Student: An exposed phenylalanine sits on a helix of our target, 1,4-dihydroxy-6-naphthoate synthase. How does this 93-residue minibinder meet it?

Target: MLLDEIDLFCKMFIDTDAGYEEVAQYVSESIDGKRGRWVISSPCCAIYLRGNDEFDESKRLEHPCGFLFSRYYLDIEPNEGIDSYFYIACISKLLVDLRDSGCRAVAACDFEQMLT

Starting binder: MSEKERKQQKRGERLANVHANPVVSYLSDVLSPDEGPEVRAKMKAEALAIIAAYREKNPGADPEDARVWRQLFHEADKGGRAEKKKIRAEKAQ

Tutor: That is target F67, contacted by W69, R70 and F73 on binder helix 3, while helix 1 lies alongside. Every structure and binding outcome here is a computed prediction, with no affinity measurement behind it.

Student: With that design as the baseline, how does the binder substitution F73L look for binding?

Tutor: Unremarkable, with predicted binding about the same. Leucine keeps target F13 and L68 but loses K11, F67 and A108, while binder K78 reaches target D7. The baseline stays.

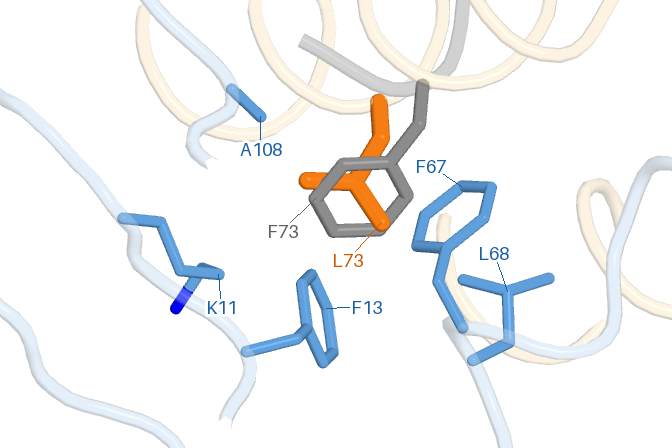
F73L beside target K11, F13, F67, L68 and A108, with the old side chain gray, the new one orange and target residues blue. In every panel, a dashed line is a polar contact in that particular model; some don't hold up in repeat predictions, and the text doesn't count them.

Student: Describe the predicted consequence of Y26M.

Tutor: Negligible. Methionine on helix 1 preserves tyrosine's contacts with target E54 and L68 and adds F13, so the ring seems dispensable. Tyrosine remains.

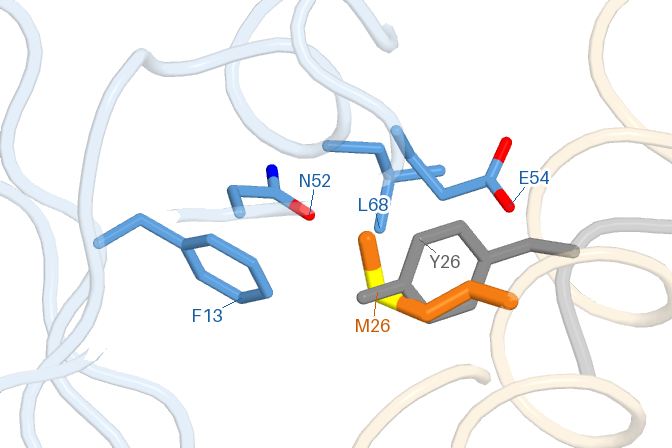
Y26M near target F13, N52, E54 and L68.

Student: Characterise the effect of Y26F with W69R.

Tutor: Very unfavourable: predicted binding suffers greatly, and no reliable bound arrangement emerges. Arginine may suit tryptophan's place against target P64, C65 and F67 poorly, but this step cannot separate the two substitutions.

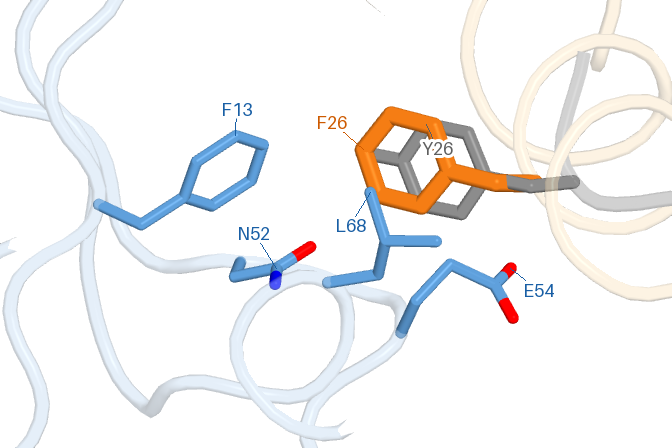
Y26F near target F13, N52, E54 and L68.

Student: How does E46D look?

Tutor: Promising: predicted binding improves, making this the baseline. Neither acid on helix 2 touches the target steadily. Binder Y26 gains a hydrogen bond to target N52, and binder L31 meets target Y73, but how the shorter acid brings that about is unclear.

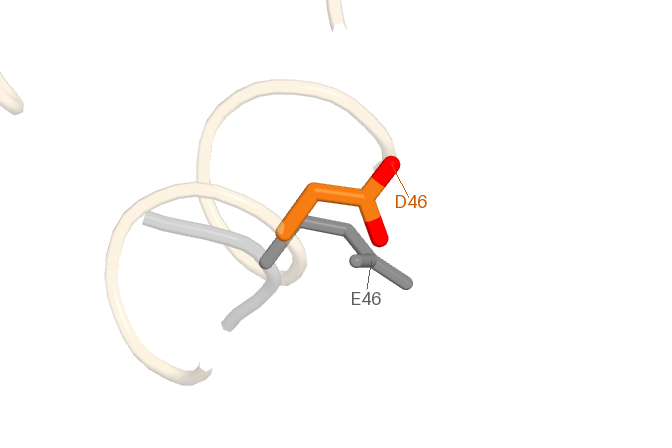
E46D, with no target residue close enough to draw.

Student: Sum up the expected consequence of K78R.

Tutor: Little change. Arginine on helix 3 keeps the salt bridge to target D110 and adds one to D7, while binder D77 pairs with target K11. Exposed charge pairs compete with water, which may limit their value. Lysine stays.

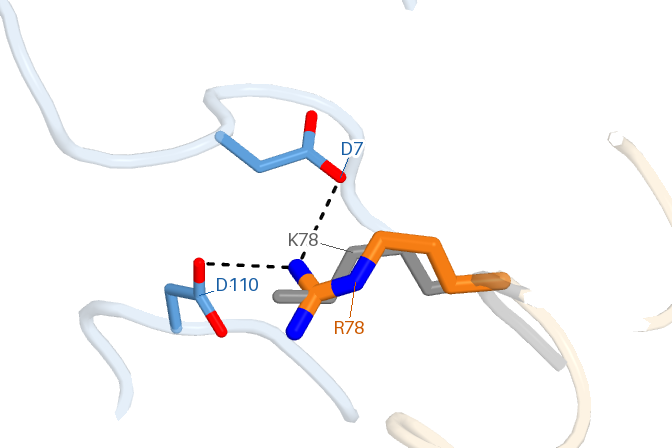
K78R with target D7 and D110.

Student: What is the effect of V23L?

Tutor: Unfavourable: modelled binding suffers. Either side chain only grazes target L68, but the links from binder Y26 and L31 to target N52 and Y73 disappear. The extra bulk may shift helix 1.

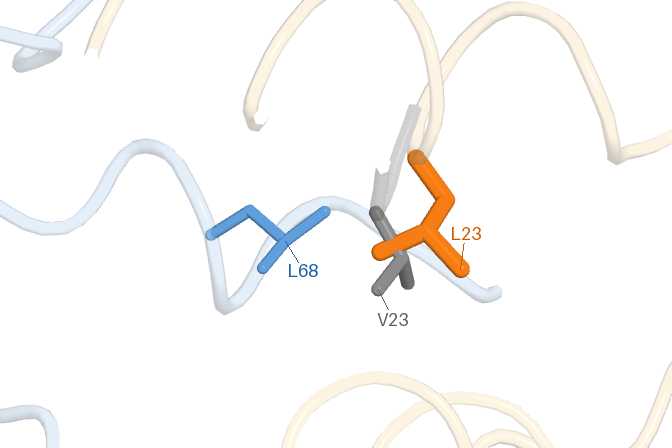
V23L beside target L68.

Student: How does Y26D look?

Tutor: Very poor; predicted binding deteriorates sharply, and the binder's placement becomes uncertain. Tyrosine lies against target F13, N52, E54 and L68. Since methionine is tolerated, the likely trouble is lost nonpolar bulk and a negative charge near target E54.

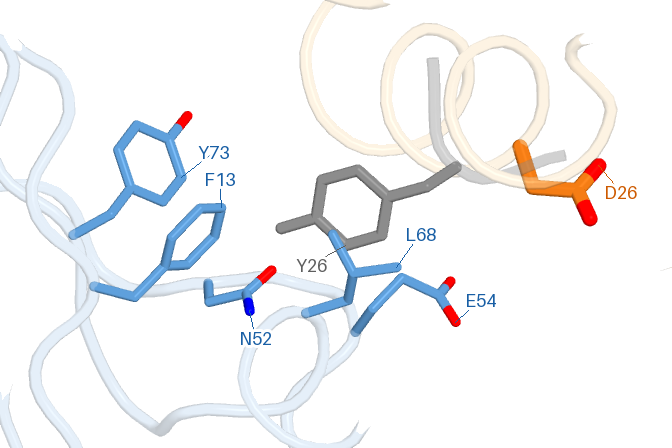
Y26D laid onto the earlier design's pose, near target F13, N52, E54, L68 and Y73.

Student: Give me a word for the predicted consequence of D77T.

Tutor: Decline. Aspartate on helix 3 brushes target F9 and K11, whereas threonine holds no lasting contact. Binder R70 gains a hydrogen bond to the backbone of target A107, but binder L31 and F73 lose target Y73 and F67, respectively.

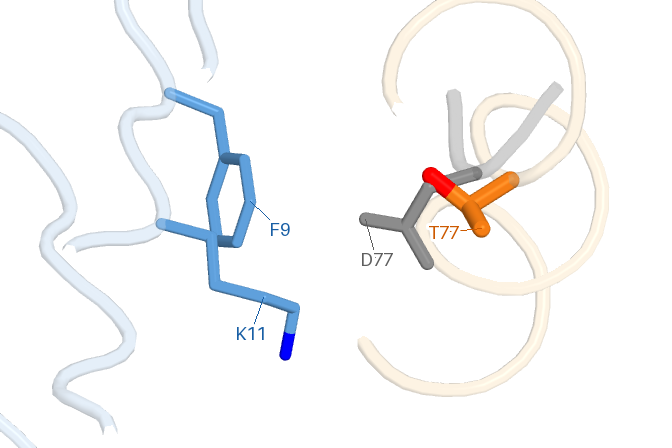
D77T near target F9 and K11.

Student: Characterise the effect of D77I.

Tutor: Unfavourable: computed binding suffers again. Isoleucine merely skims target F9, and the same two contacts vanish. Both neutral replacements fare worse, suggesting that negative charge near target K11 is useful.

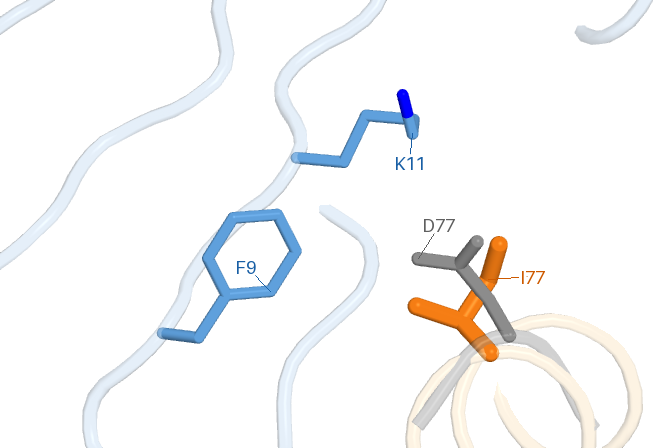
D77I near target F9 and K11.

Student: How do P22F and E75I look together?

Tutor: Very promising: predicted binding improves greatly, and both enter the baseline. Position 22 trades target C65 for E54 and L68, which binder Y26 relinquishes along with its bond to target N52. Elsewhere on helix 1, R11, L15 and V18 gain target H63, P64 and F69, respectively. On helix 3, I75 makes no steady contact but removes a negative charge near target D110. Better packing and less repulsion could both contribute; neither is isolated.

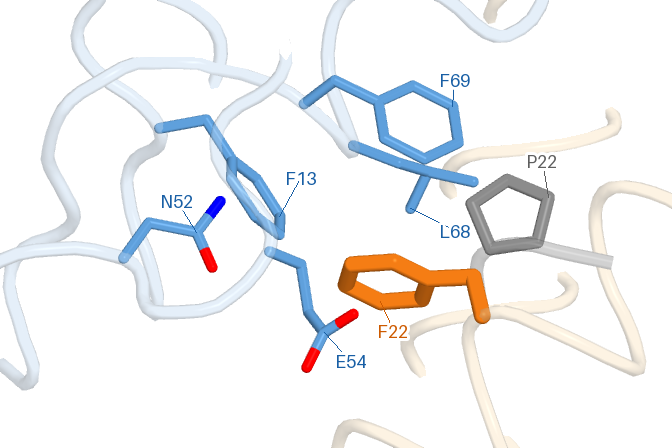
P22F near target F13, N52, E54, L68 and F69, with the old binder laid onto the new pose.

Student: Briefly, what is the predicted consequence of F22M?

Tutor: Essentially none, so F22 stays. Methionine retains target E54 and L68 and adds F69, while binder Y26 changes partners and binder F73 loses target A108. A flexible nonpolar chain apparently serves too.

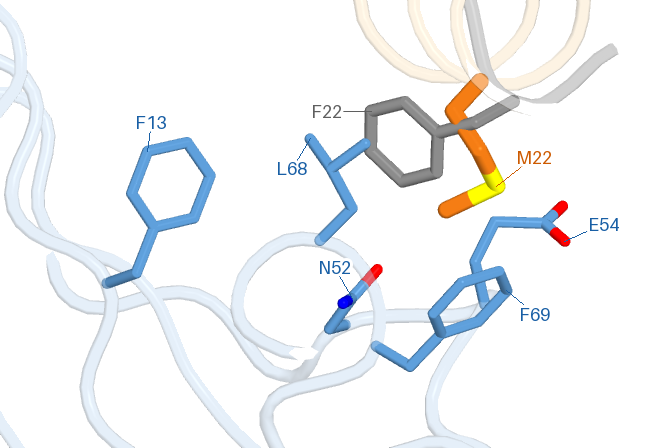
F22M near target F13, N52, E54, L68 and F69.

Student: What effect does E64N have?

Tutor: Very unfavourable: predicted binding suffers badly. This loop position keeps its backbone hydrogen bond to target H63, although binder R11 loses its own bond to that residue. The acid may help position R11, but the contacts hardly explain so large a drop.

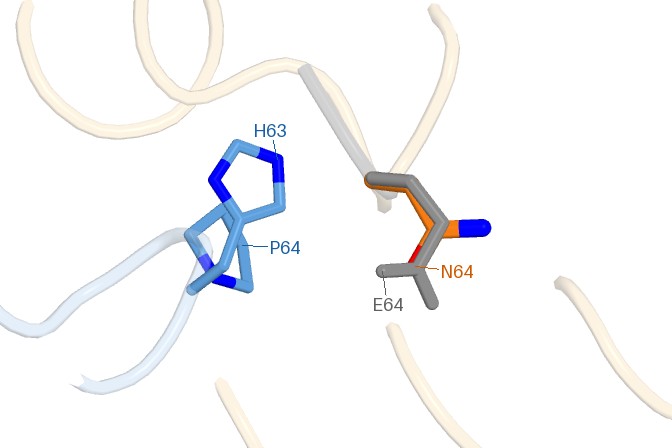
E64N beside target H63 and P64.

Student: How does D77K look?

Tutor: Very poor; expected binding deteriorates steeply, leaving no dependable pose. A positive charge replaces the acid near target K11, and repulsion would fit the preference suggested by threonine and isoleucine.

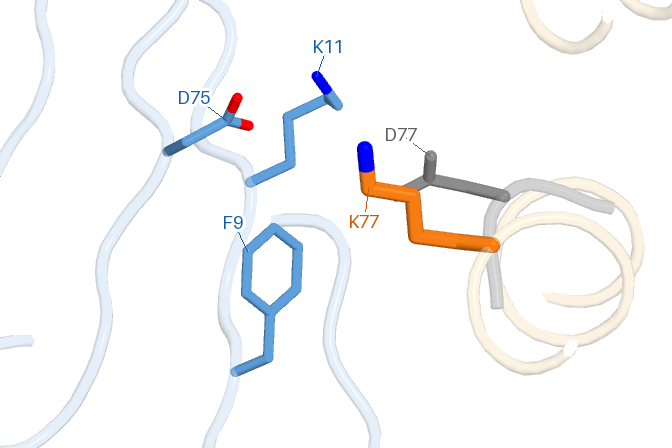
D77K near target F9, K11 and D75.

Student: Describe the predicted consequence of R11Y.

Tutor: Improvement. It becomes the baseline. Arginine's hydrogen bond to the backbone of target H63 gives way to a ring resting on P64 and C65, a nonpolar patch that plausibly suits it. Binder R14 gains a salt bridge to target E62, though it also nears positively charged K59. Binder L15, F22 and Y26 give up some contacts as helix 1 resettles.

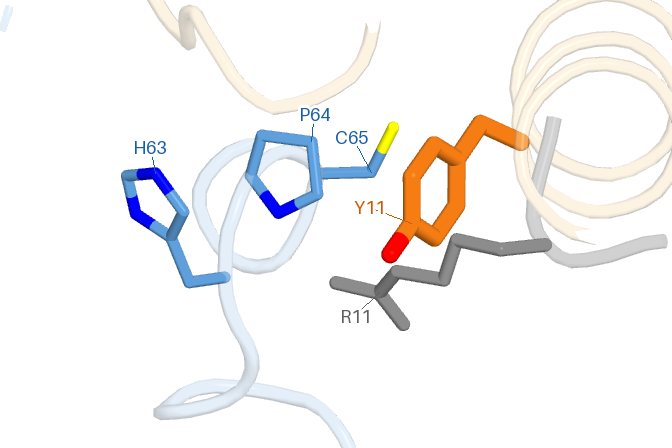
R11Y near target H63, P64 and C65, with the old binder laid onto the new pose.

Student: Characterise the effect of F22W.

Tutor: Neutral: modelled binding is much the same. Phenylalanine now sits against target F13, N52, E54 and Y73. Tryptophan adds target K11 and a hydrogen bond to N52 without evident benefit, so the baseline holds.

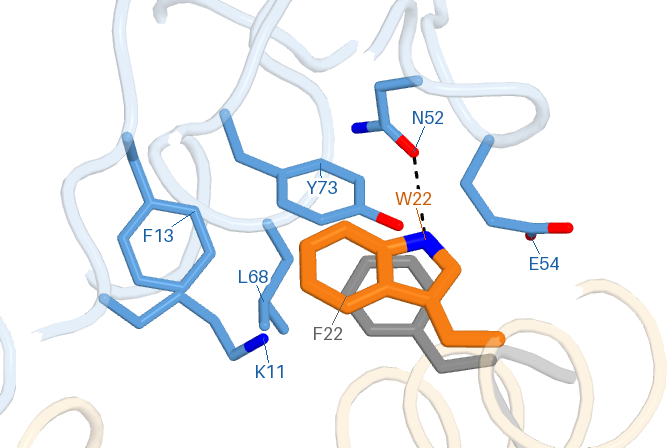
F22W among target K11, F13, N52, E54, L68 and Y73.

Student: How does F73L look on this baseline?

Tutor: Unremarkable, with predicted binding about level. Leucine again holds target F13 and L68 while losing K11 and F67, and binder R70 and K78 pick up target A108 and D7, perhaps compensating. F73 stays.

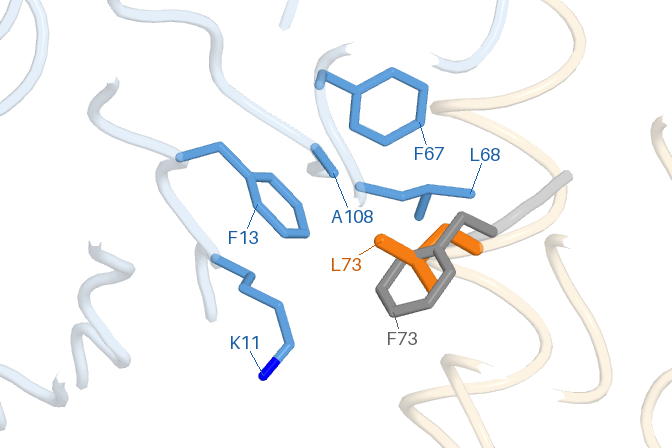
F73L beside target K11, F13, F67, L68 and A108.

Student: Sum up the expected consequence of Y11T with R70M.

Tutor: Steep decline. Threonine loses the ring's hold on target P64 and C65. Methionine keeps target F67 and V106 and adds A107 and A108, but cannot form the salt bridge to E112. Either loss, or both, could be responsible.

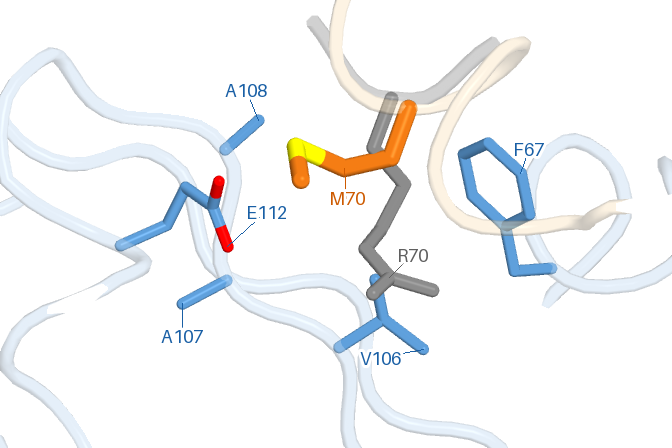
R70M among target F67, V106, A107, A108 and E112.

Student: What is the effect of Q71W?

Tutor: Unfavourable: predicted binding suffers. Like glutamine, tryptophan at this helix 3 position scarcely reaches target C109. Binder F73 gains target A108, but binder Y11 leaves target P64 and C65, suggesting an indirect cost.

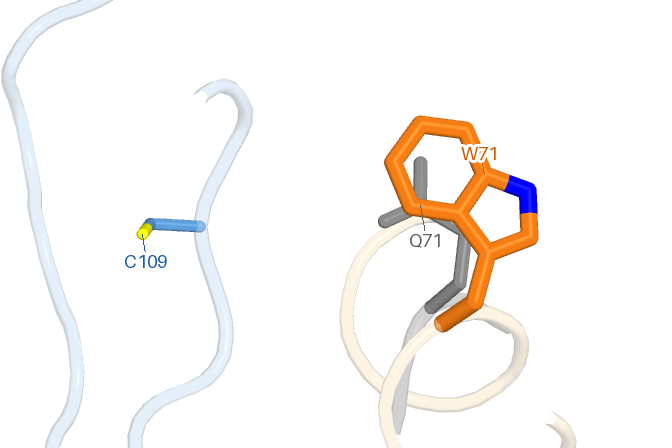
Q71W near target C109.

Student: How does H74Q look?

Tutor: Unremarkable, with computed binding about unchanged. Glutamine on helix 3 still lies against target A108, C109 and D110 and hydrogen-bonds to D110. The lost bond to that residue's backbone appears expendable, though histidine stays.

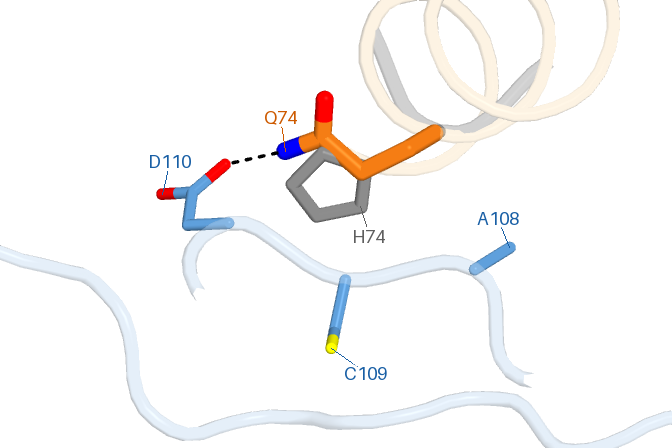
H74Q beside target A108, C109 and D110.

Student: Which design comes out best overall?

Tutor: The one carrying R11Y, P22F, E46D and E75I, predicted to bind far better than the start.

Final binder: MSEKERKQQKYGERLANVHANFVVSYLSDVLSPDEGPEVRAKMKADALAIIAAYREKNPGADPEDARVWRQLFHIADKGGRAEKKKIRAEKAQ

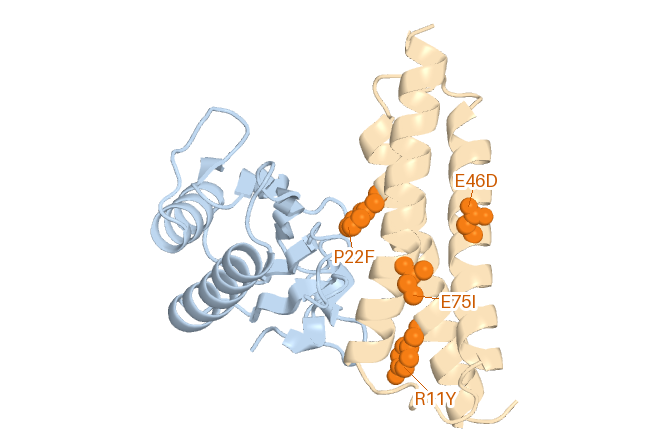
The whole final complex, target pale blue and binder pale orange, with side chains that differ from the start as orange spheres.

Student: What does this target want from a binder?

Tutor: The predictions favour a nonpolar centre edged with complementary charges. On binder helix 3, W69, R70 and F73 cover target F67, with leucine tolerated at 73. Position 74 suits a hydrogen-bonding histidine or glutamine facing target D110. Binder R70, D77, K78 and R81 form salt bridges with target E112, K11, D110 and D7, respectively.

On helix 1, they favour tyrosine at 11 against target P64 and C65, and accept phenylalanine, methionine or tryptophan at 22. They also prefer aspartate at 46 on helix 2, for unclear reasons. Isoleucine at 75 may help by removing an acid near target D110, though its separate contribution is unknown.

They argue against losing the binder's acids at 64 and 77, placing aspartate at 26, or adding bulk at 23 and 71, where larger side chains find no additional grip on the target.